The target was the Fe/B12 periplasmic-binding domain-containing protein from a Synergistaceae bacterium.

Target sequence: MKVFVVAGADFSTCAADSWGARLIGSTGARVMTDAGGTKIKDFPWYIFYGPQKLASEGKDAEVIITLRNIRRGVVSVSKEEIIKDLRFKDIPAVKNGMVWEMDEFDLMLPSIVRLDSSLLKCWQLIGNKAK

Starting minibinder sequence: SSLKEKLSRAIVKLLKENKDQVLIYLKIVKMPPDDIKEVKRKIDNVKSAKEAKEIKREVKKKIINDPDYIN

The predicted pose of the binder on its target:
Amino acid sequence: MKVFVVAGADFSTCAADSWGARLIGSTGARVMTDAGGTKIKDFPWYIFYGPQKLASEGKDAEVIITLRNIRRGVVSVSKEEIIKDLRFKDIPAVKNGMVWEMDEFDLMLPSIVRLDSSLLKCWQLIGNKAK
Amino acid sequence: SSLKEKLSRAIVKLLKENKDQVLIYLKIVKMPPDDIKEVKRKIDNVKSAKEAKEIKREVKKKIINDPDYIN
């Protein structure tokens, strides 16, 4: 199952070596990212990406997870905004309604305090549907 | 392996693999540098989910002003 993470209105995504990419990968799902992507300053678990690259290189995404409550101060993109965006209308995740919202803290922030709950939540949401 | 054993192994592995990002985030939430050094040493030596939970409890005590991190 191919999963793409939207980390705000700039359409940044998880870095390939990020906490969030590894949590998703632990479920057996395949995270869509760019190992050569430029990491965001002070937040090296994110890379620059963009909506045009999502529409072209991320077009096979089967699930899109959009993050809420982003601590680096960017505006979140709701699932409704992604579903209504004509640039993404042919992406399987959008066509099939597989666009999910998660709090940034549950997936992407490298918090030792929430590690066990983040792992369990990812396995419940992603692992159960990756079969 | 049971689900509990798989989660326990995944917790230790993820913590070790992401040590540097964990430490960066502790700096962002303003944990004192000496406490971050102690957390680094403990992560370097973690062998079990029980030990990972001890590190979690110690970090919770040190981070008072970030309710999202504490919860």
């Amino acid at each position: 199952m191919k999963v793409f993470v939207v980390a705000g209105a700039d359409f940044s995504t998880c870095a390939a070596d990020s906490w969030g990419a590894r949590l998703i990968g632990s479920t057996g799902a395949r995270v869509m990212t760019d190992a050569g992507g430029t990491k965001i300053k002070d937040f090296p678990w994110y890379i620059f990406y963009g909506p045009q690259k999502l529409a072209s290189e991320g077009k096979d995404a089967e699930v899109i997870i959009t993050l809420r409550n982003i601590r680096r101060g960017v505006v979140s993109v709701s699932k409704e905004e992604i579903i209504k965006d004509l640039r993404f209308k042919d992406i399987p995740a959008v066509k099939n309604g597989m666009v999910w919202e998660m709090d940034e803290f549950d997936l992407m922030l490298p918090s030792i305090v929430r590690l066990d709950s983040s792992l369990l939540k990812c396995w419940q949401l992603i692992g159960n549907k990756a079969k | 392996s049971s689900l509990k054993e798989k989660l326990s192994r995944a917790i230790v592995k993820l913590l070790k693999e992401n040590k540097d990002q964990v430490l960066i985030y502790l700096k962002i939430v303003k944990m004192p540098p000496d406490d971050i050094k102690e957390v680094k040493r403990k992560i370097d030596n973690v062998k079990s989910a029980k030990e990972a939970k001890e590190i979690k409890r110690e970090v919770k005590k040190k981070i008072i002003n970030d309710p999202d991190y504490i919860n």

All structures and binding outcomes described here are computed predictions, and none was measured in an experiment.

## Mutant 1: Leu15Asn and Tyr69Asp

Let's talk about the binder mutations Leu15Asn and Tyr69Asp. Together they were predicted to hurt binding. In the parent (the best design so far), Leu15 on helix 1 lay against target Ile112, and Tyr69 in the C-terminal loop covered target Phe105, Ser111 and Val113. The mutant could not be placed reliably. Polar groups probably suited these largely nonpolar surfaces poorly, though either mutation could have been responsible.

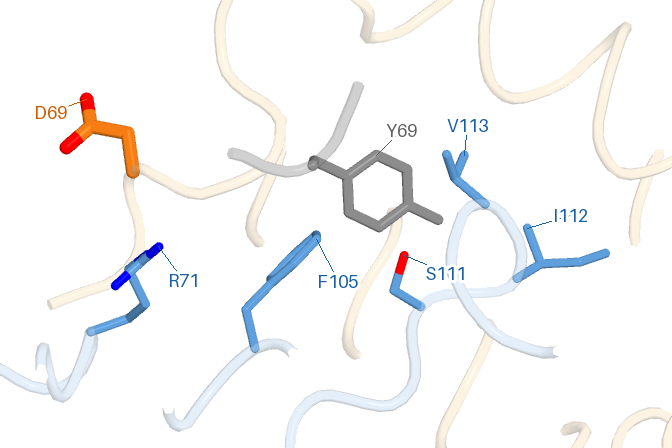
Tyr69Asp, laid onto the parent's pose near target Phe105, Ser111 and Val113, with the old side chain gray, the new one orange and target residues blue. Only one of the repeated predictions is pictured each time, with dashes for its possible hydrogen bonds; the description keeps to bonds found in a majority of the models.

## Mutant 2: Lys56Tyr

The predicted change in binding for Lys56Tyr was a decrease. From helix 3, Lys56 had touched target Val113 and formed a salt bridge with target Asp116. With tyrosine, no dependable pose emerged. A bulky, neutral ring cannot replace that charge pairing, which may explain the loss.

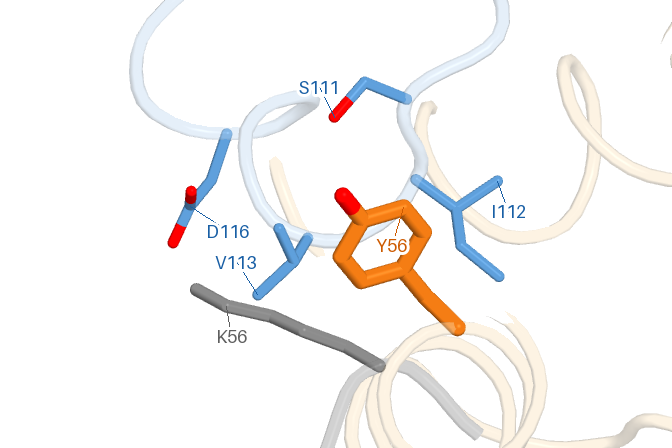
Lys56Tyr beside target Ile112, Val113 and Asp116.

## Mutant 3: Tyr25Trp and Asp68Gln

Predicted affinity after Tyr25Trp and Asp68Gln was reduced. Tyr25 on helix 1 had nestled among target Trp45, Phe105, Leu109 and Pro110, whereas the larger tryptophan reached only Pro110 and Ser111. In the loop, neutral Gln68 gave up the aspartate's salt bridge to target Arg71 and merely grazed target Arg72. Either loss could have mattered.

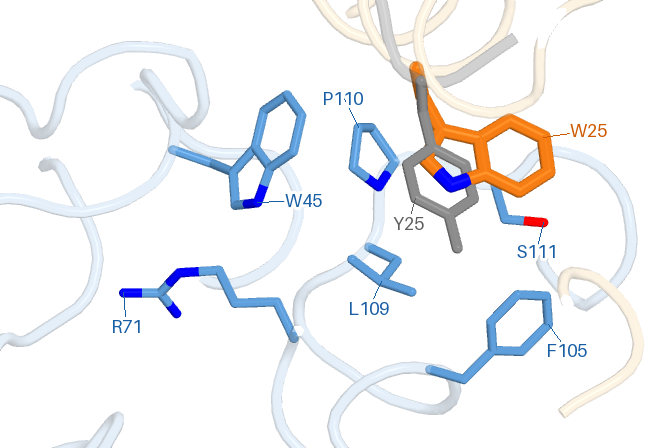
Tyr25Trp among target Trp45, Phe105, Leu109, Pro110 and Ser111.

## Mutant 4: Tyr69Trp

Tyr69Trp left predicted affinity essentially unaltered. The tyrosine's contacts with target Phe105, Ser111 and Val113 disappeared, and tryptophan found no lasting replacement, suggesting that this loop position contributed little. The starting design remained the parent.

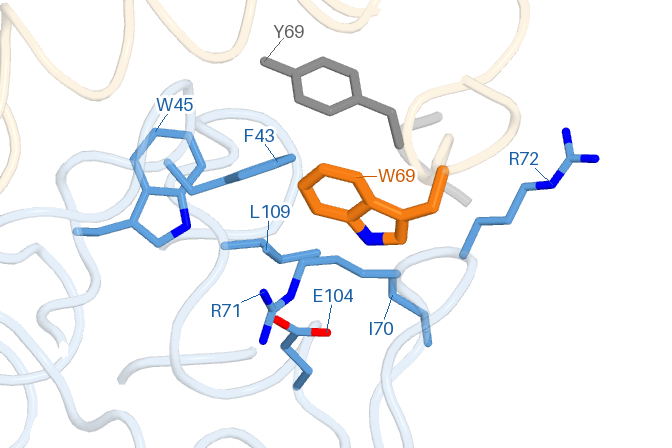
Tyr69Trp, with the old binder laid onto the new pose, near target Phe43, Trp45 and Arg71.

## Mutant 5: Leu7Val

Let's turn to Leu7Val. It was predicted to make little difference to binding. On helix 1, leucine had touched target Leu119 and Trp123. The shorter valine kept Leu119 and exchanged Trp123 for target Asp116, so a smaller hydrophobic residue was apparently adequate. It was not kept.

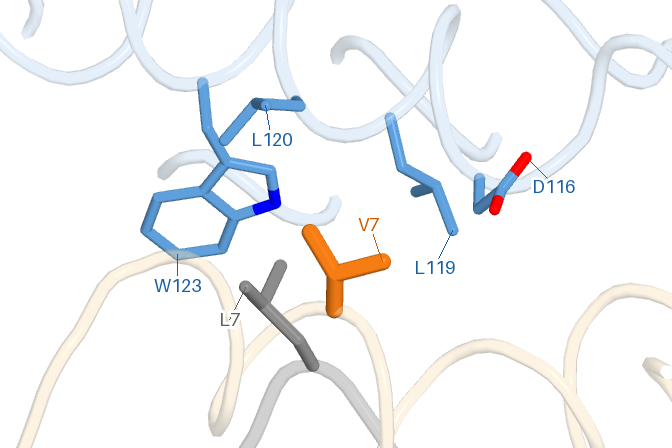
Leu7Val beside target Asp116, Leu119, Leu120 and Trp123.

## Mutant 6: Lys56Arg and Asp68Glu

For Lys56Arg with Asp68Glu, computed binding decreased. Arg56 preserved the contact with target Val113 and the salt bridge to target Asp116, and also reached target Ile112. The longer Glu68 lost the salt bridge to target Arg71, making a backbone hydrogen bond to target Arg114 instead. Conserving charge did not conserve every pairing, although neither mutation was tested alone.

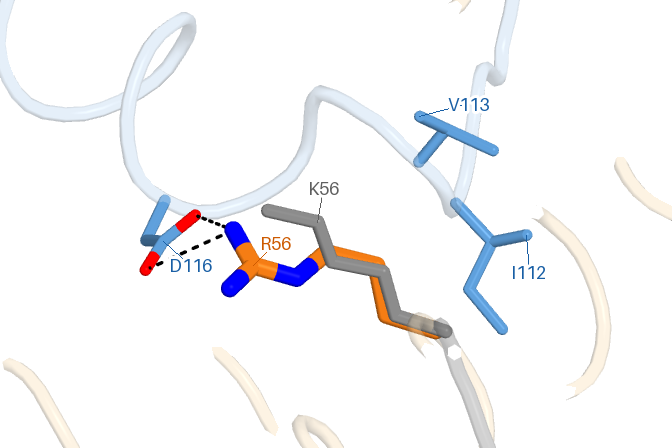
Lys56Arg beside target Ile112, Val113 and Asp116.

## Mutant 7: Pro67Glu

Modelled affinity for the target after Pro67Glu was improved. Neither residue at this loop position made persistent contact with the target, so the effect was probably indirect. Binder Asp66 gained a salt bridge with target Arg71, and binder Asp68 came to rest against target Phe105. Removing the rigid proline may have let its neighbours settle. This mutant became the parent.

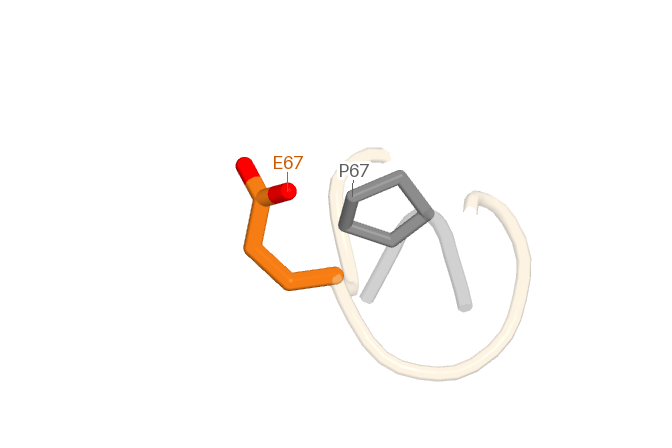
Pro67Glu, with the old binder laid onto the new pose and no target residue close enough to draw.

## Mutant 8: Glu17Gly

With Glu17Gly, predicted affinity was compromised. Glu17 on helix 1 had leaned against target Arg22, and glycine retained only the backbone hydrogen bond to it. Farther away, the salt bridge from binder Asp66 to target Arg71 vanished, as did hydrogen bonds to target Val113 and Arg114. Lost packing or glycine's flexibility may have unsettled this particular parent.

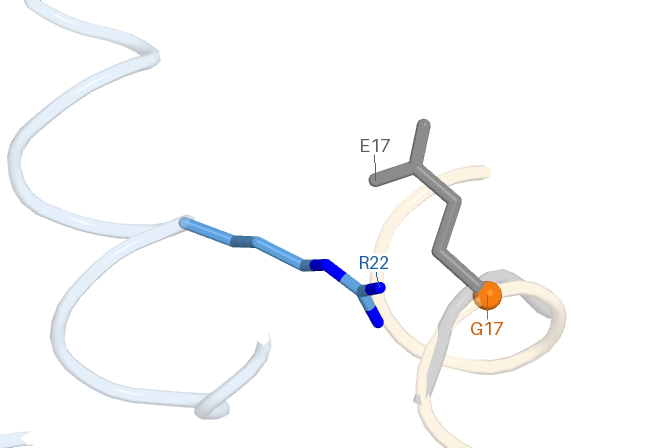
Glu17Gly beside target Arg22.

## Mutant 9: Asn18Asp and Ile55Lys

Let's consider Asn18Asp with Ile55Lys. The pair was predicted to hurt binding severely. Asn18 on helix 1 had hydrogen-bonded to target Arg22 and the backbone of target Trp19, while Ile55 on helix 3 lay against target Ile112. No credible pose was found. Aspartate lacks asparagine's side-chain hydrogen-bond donor, and lysine brings charge to a greasy contact, so both were plausible causes.

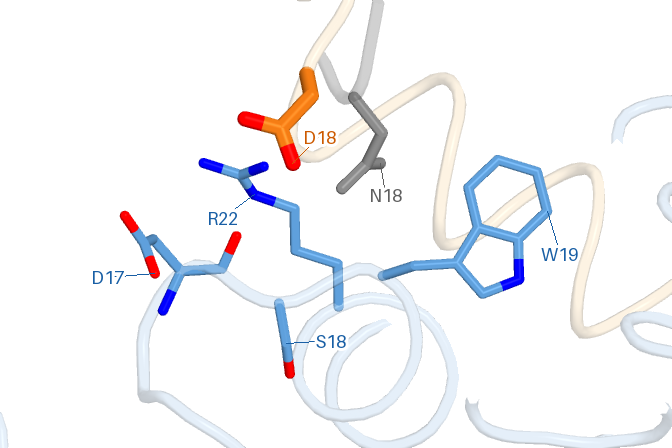
Asn18Asp, laid onto the parent's pose near target Asp17, Ser18, Trp19 and Arg22.

## Mutant 10: Asp68Trp

The expected effect of Asp68Trp on binding was a decrease. Aspartate had touched target Phe105 and paired with target Arg71, while tryptophan held no stable contact. The salt bridge from binder Asp66 went too. In this parent, the loop seemed to need a small acidic residue here more than a large ring.

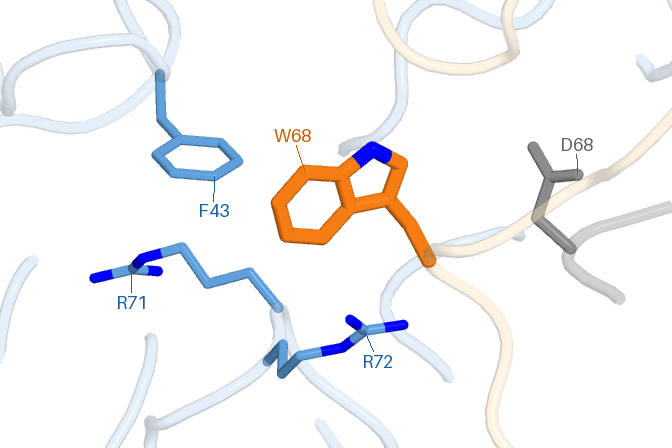
Asp68Trp, with the old binder laid onto the new pose, near target Phe43, Arg71 and Arg72.

## Mutant 11: Leu15Ala and Glu17Asp

After Leu15Ala and Glu17Asp, predicted affinity was reduced. Binder Asp17 kept glutamate's contacts with target Arg22, but Ala15 scarcely reached target Ile112, which leucine had covered. The loop's contacts also shifted. Poorer hydrophobic packing was a likely cause, though the pair did not isolate it.

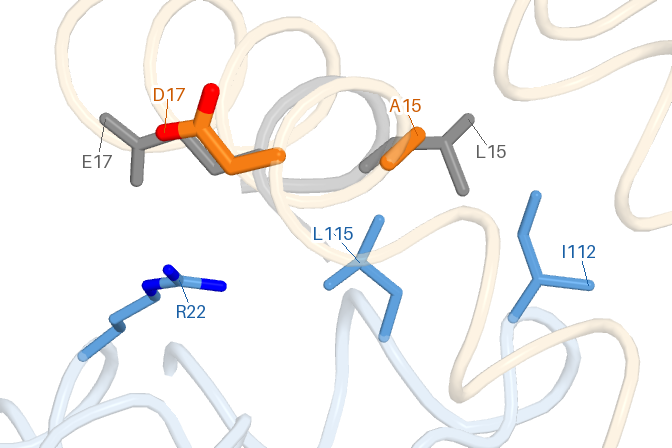
Leu15Ala and Glu17Asp with target Arg22, Ile112 and Leu115.

## Mutant 12: Leu14Ile and Gln21Asp

Leu14Ile with Gln21Asp put predicted affinity in a greatly improved class. Both sat on helix 1. Leu14 had touched target Arg22 and Leu119, whereas the branched isoleucine fitted among target Trp19, Arg22, Leu23 and Leu115. Asp21 stayed against target Trp45 and Pro110 but lost glutamine's hydrogen bonds to the backbone of target Asp17 and Trp19. Binder Asn18 switched its backbone partner from target Trp19 to target Asp17, and binder Ile28 reached target Phe43.

Helix 1 may have seated more snugly, but the credit belonged to the pair. Both mutations were carried forward.

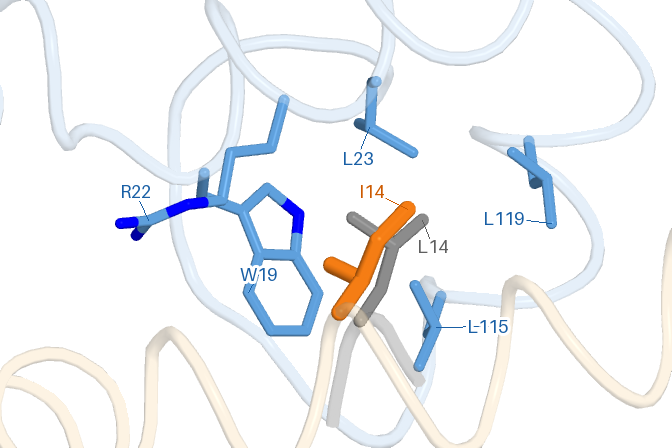
Leu14Ile among target Trp19, Arg22, Leu23, Leu115 and Leu119.

## Mutant 13: Ile14Asp and Val22Leu

Let's look at Ile14Asp and Val22Leu. They were predicted to damage binding badly, and the mutant had no convincing pose. Aspartate put a charge where isoleucine had met the hydrophobic side chains of target Trp19, Leu23 and Leu115, which was probably costly. Leucine, also on helix 1, may have crowded the site that Val22 had occupied against target Trp19 and Pro110.

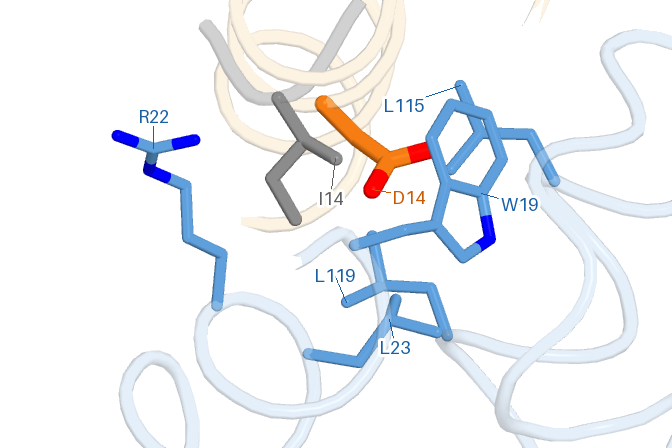
Ile14Asp, laid onto the parent's pose among target Trp19, Arg22, Leu23, Leu115 and Leu119.

## Mutant 14: Ala10Asn and Lys60His

The modelled change in binding for Ala10Asn with Lys60His was a decrease. Ala10 on helix 1 had sat against target Leu119, while asparagine only brushed it and target Ser26. His60 on helix 3 kept lysine's contact with target Val113. A larger, polar residue may have fitted poorly at position 10, but histidine could not be ruled out.

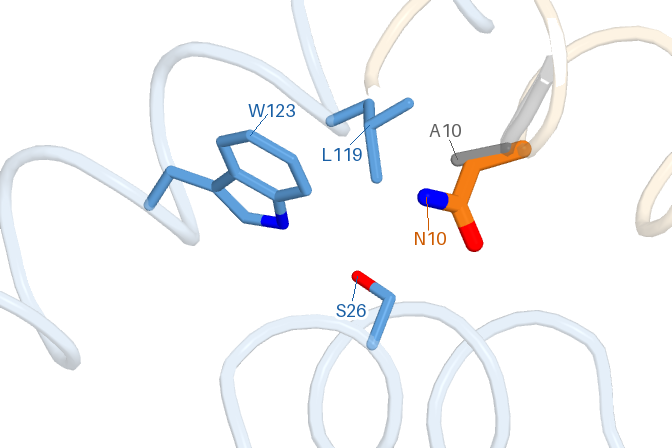
Ala10Asn near target Ser26, Leu119 and Trp123.

## Mutant 15: Ile11Leu and Tyr69His

Expected affinity after Ile11Leu and Tyr69His was about unchanged. Leu11 on helix 1 met target Leu115 and Asp116, just as isoleucine had. His69 let go of target Ser111 and Val113, again suggesting that the tyrosine's contacts were dispensable. The parent was retained.

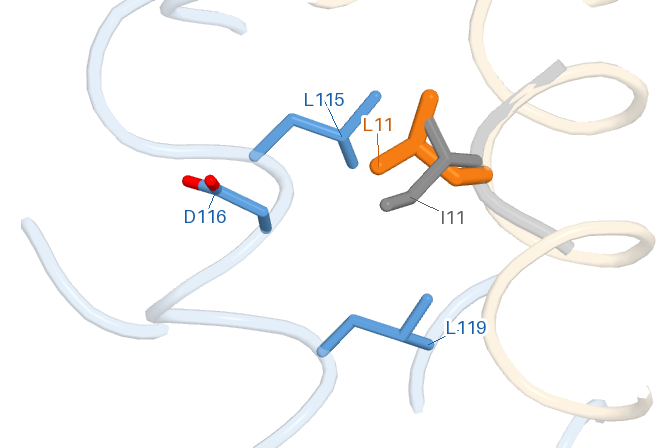
Ile11Leu beside target Leu115, Asp116 and Leu119.

## Mutant 16: Leu7Pro and Glu17Asp

Leu7Pro with Glu17Asp fell among the mutants with compromised predicted affinity. Binder Asp17 maintained glutamate's contacts with target Arg22, including a salt bridge present in this parent. Pro7 lost target Trp123 and hardly touched target Leu119. Since valine had given up Trp123 harmlessly, proline's tendency to distort helices was a likelier explanation, though it was not tested alone.

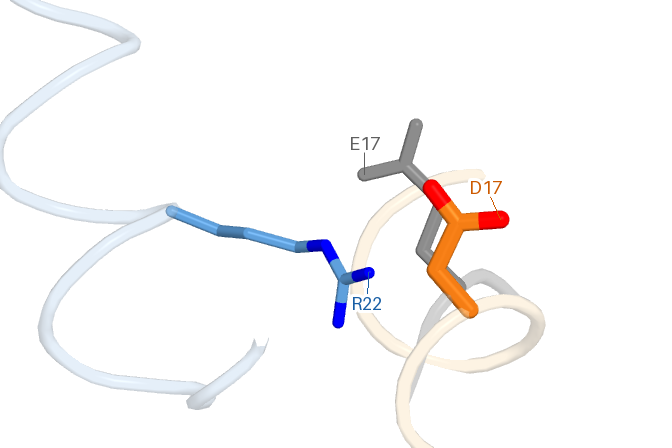
Glu17Asp beside target Arg22.

## Mutant 17: Leu7Phe and Glu17Gly

Let's talk about Leu7Phe and Glu17Gly. Together they were predicted to help binding. Phenylalanine kept leucine's contacts with target Leu119 and Trp123 and extended to target Asp116 and Leu120, while binder Ile11 also reached Leu119. Gly17 lost the packing and salt bridge with target Arg22 but kept the backbone hydrogen bond. Glycine alone had been unfavorable in an earlier parent, so the broad aromatic ring probably drove the gain, although Leu7Phe was never isolated. Both mutations were kept.

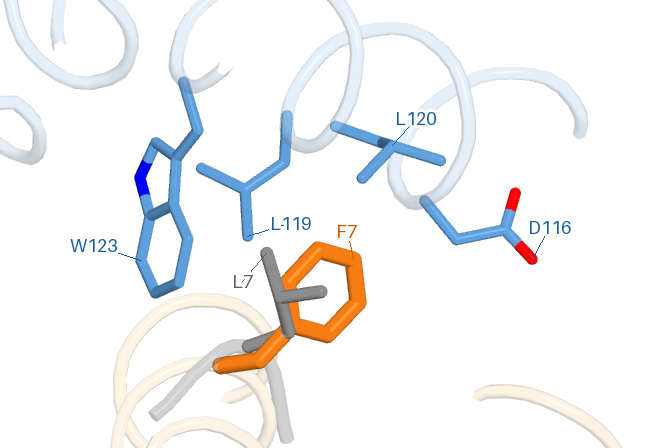
Leu7Phe among target Asp116, Leu119, Leu120 and Trp123.

## What the predictions favored

The best design carried Leu7Phe, Leu14Ile, Glu17Gly, Gln21Asp and Pro67Glu. It had a confidently modelled interface and was predicted to bind far better than the start.

Final sequence: SSLKEKFSRAIVKILKGNKDDVLIYLKIVKMPPDDIKEVKRKIDNVKSAKEAKEIKREVKKKIINDEDYIN

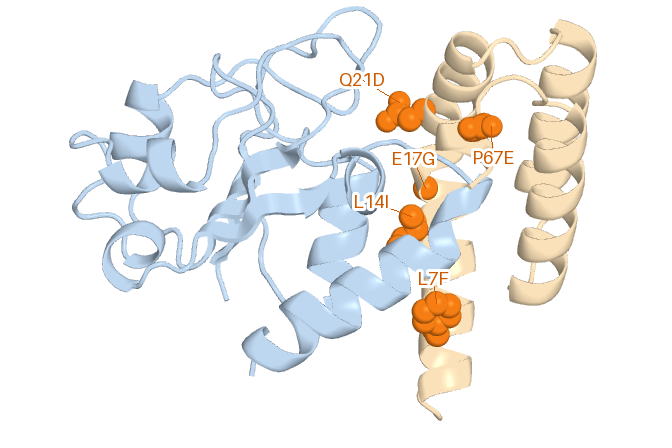
The final complex, with the target pale blue, the binder pale orange and side chains that differ from the start shown as orange spheres.

The predictions favored a largely hydrophobic face on helix 1. Binder Phe7, a small Ala10, Ile11 (or leucine) and Ile14 covered the target surface formed by Trp19, Leu23, Leu115, Leu119, Leu120 and Trp123. Farther along, binder Asp21, Val22, Ile24, Tyr25 and Ile28 met the region around target Trp45 and Pro110. Aliphatic side chains at binder positions 15, 55 and 59 enclosed target Ile112.

The favored polar residues were binder Asn18, hydrogen-bonding to target Arg22 and the backbone of target Asp17, and binder Lys56, paired with target Asp116. In the loop, glutamate was preferred to proline at 67 and aspartate to every alternative tried at 68, while position 69 tolerated other aromatic rings.

The predictions argued against tyrosine at binder position 56 and tryptophan at 68. On the less certain evidence of paired mutations, they also discouraged proline at 7, tryptophan at 25, alanine at 15, and polar or charged side chains at 10, 14, 15 and 55, where the target presented hydrophobic surface.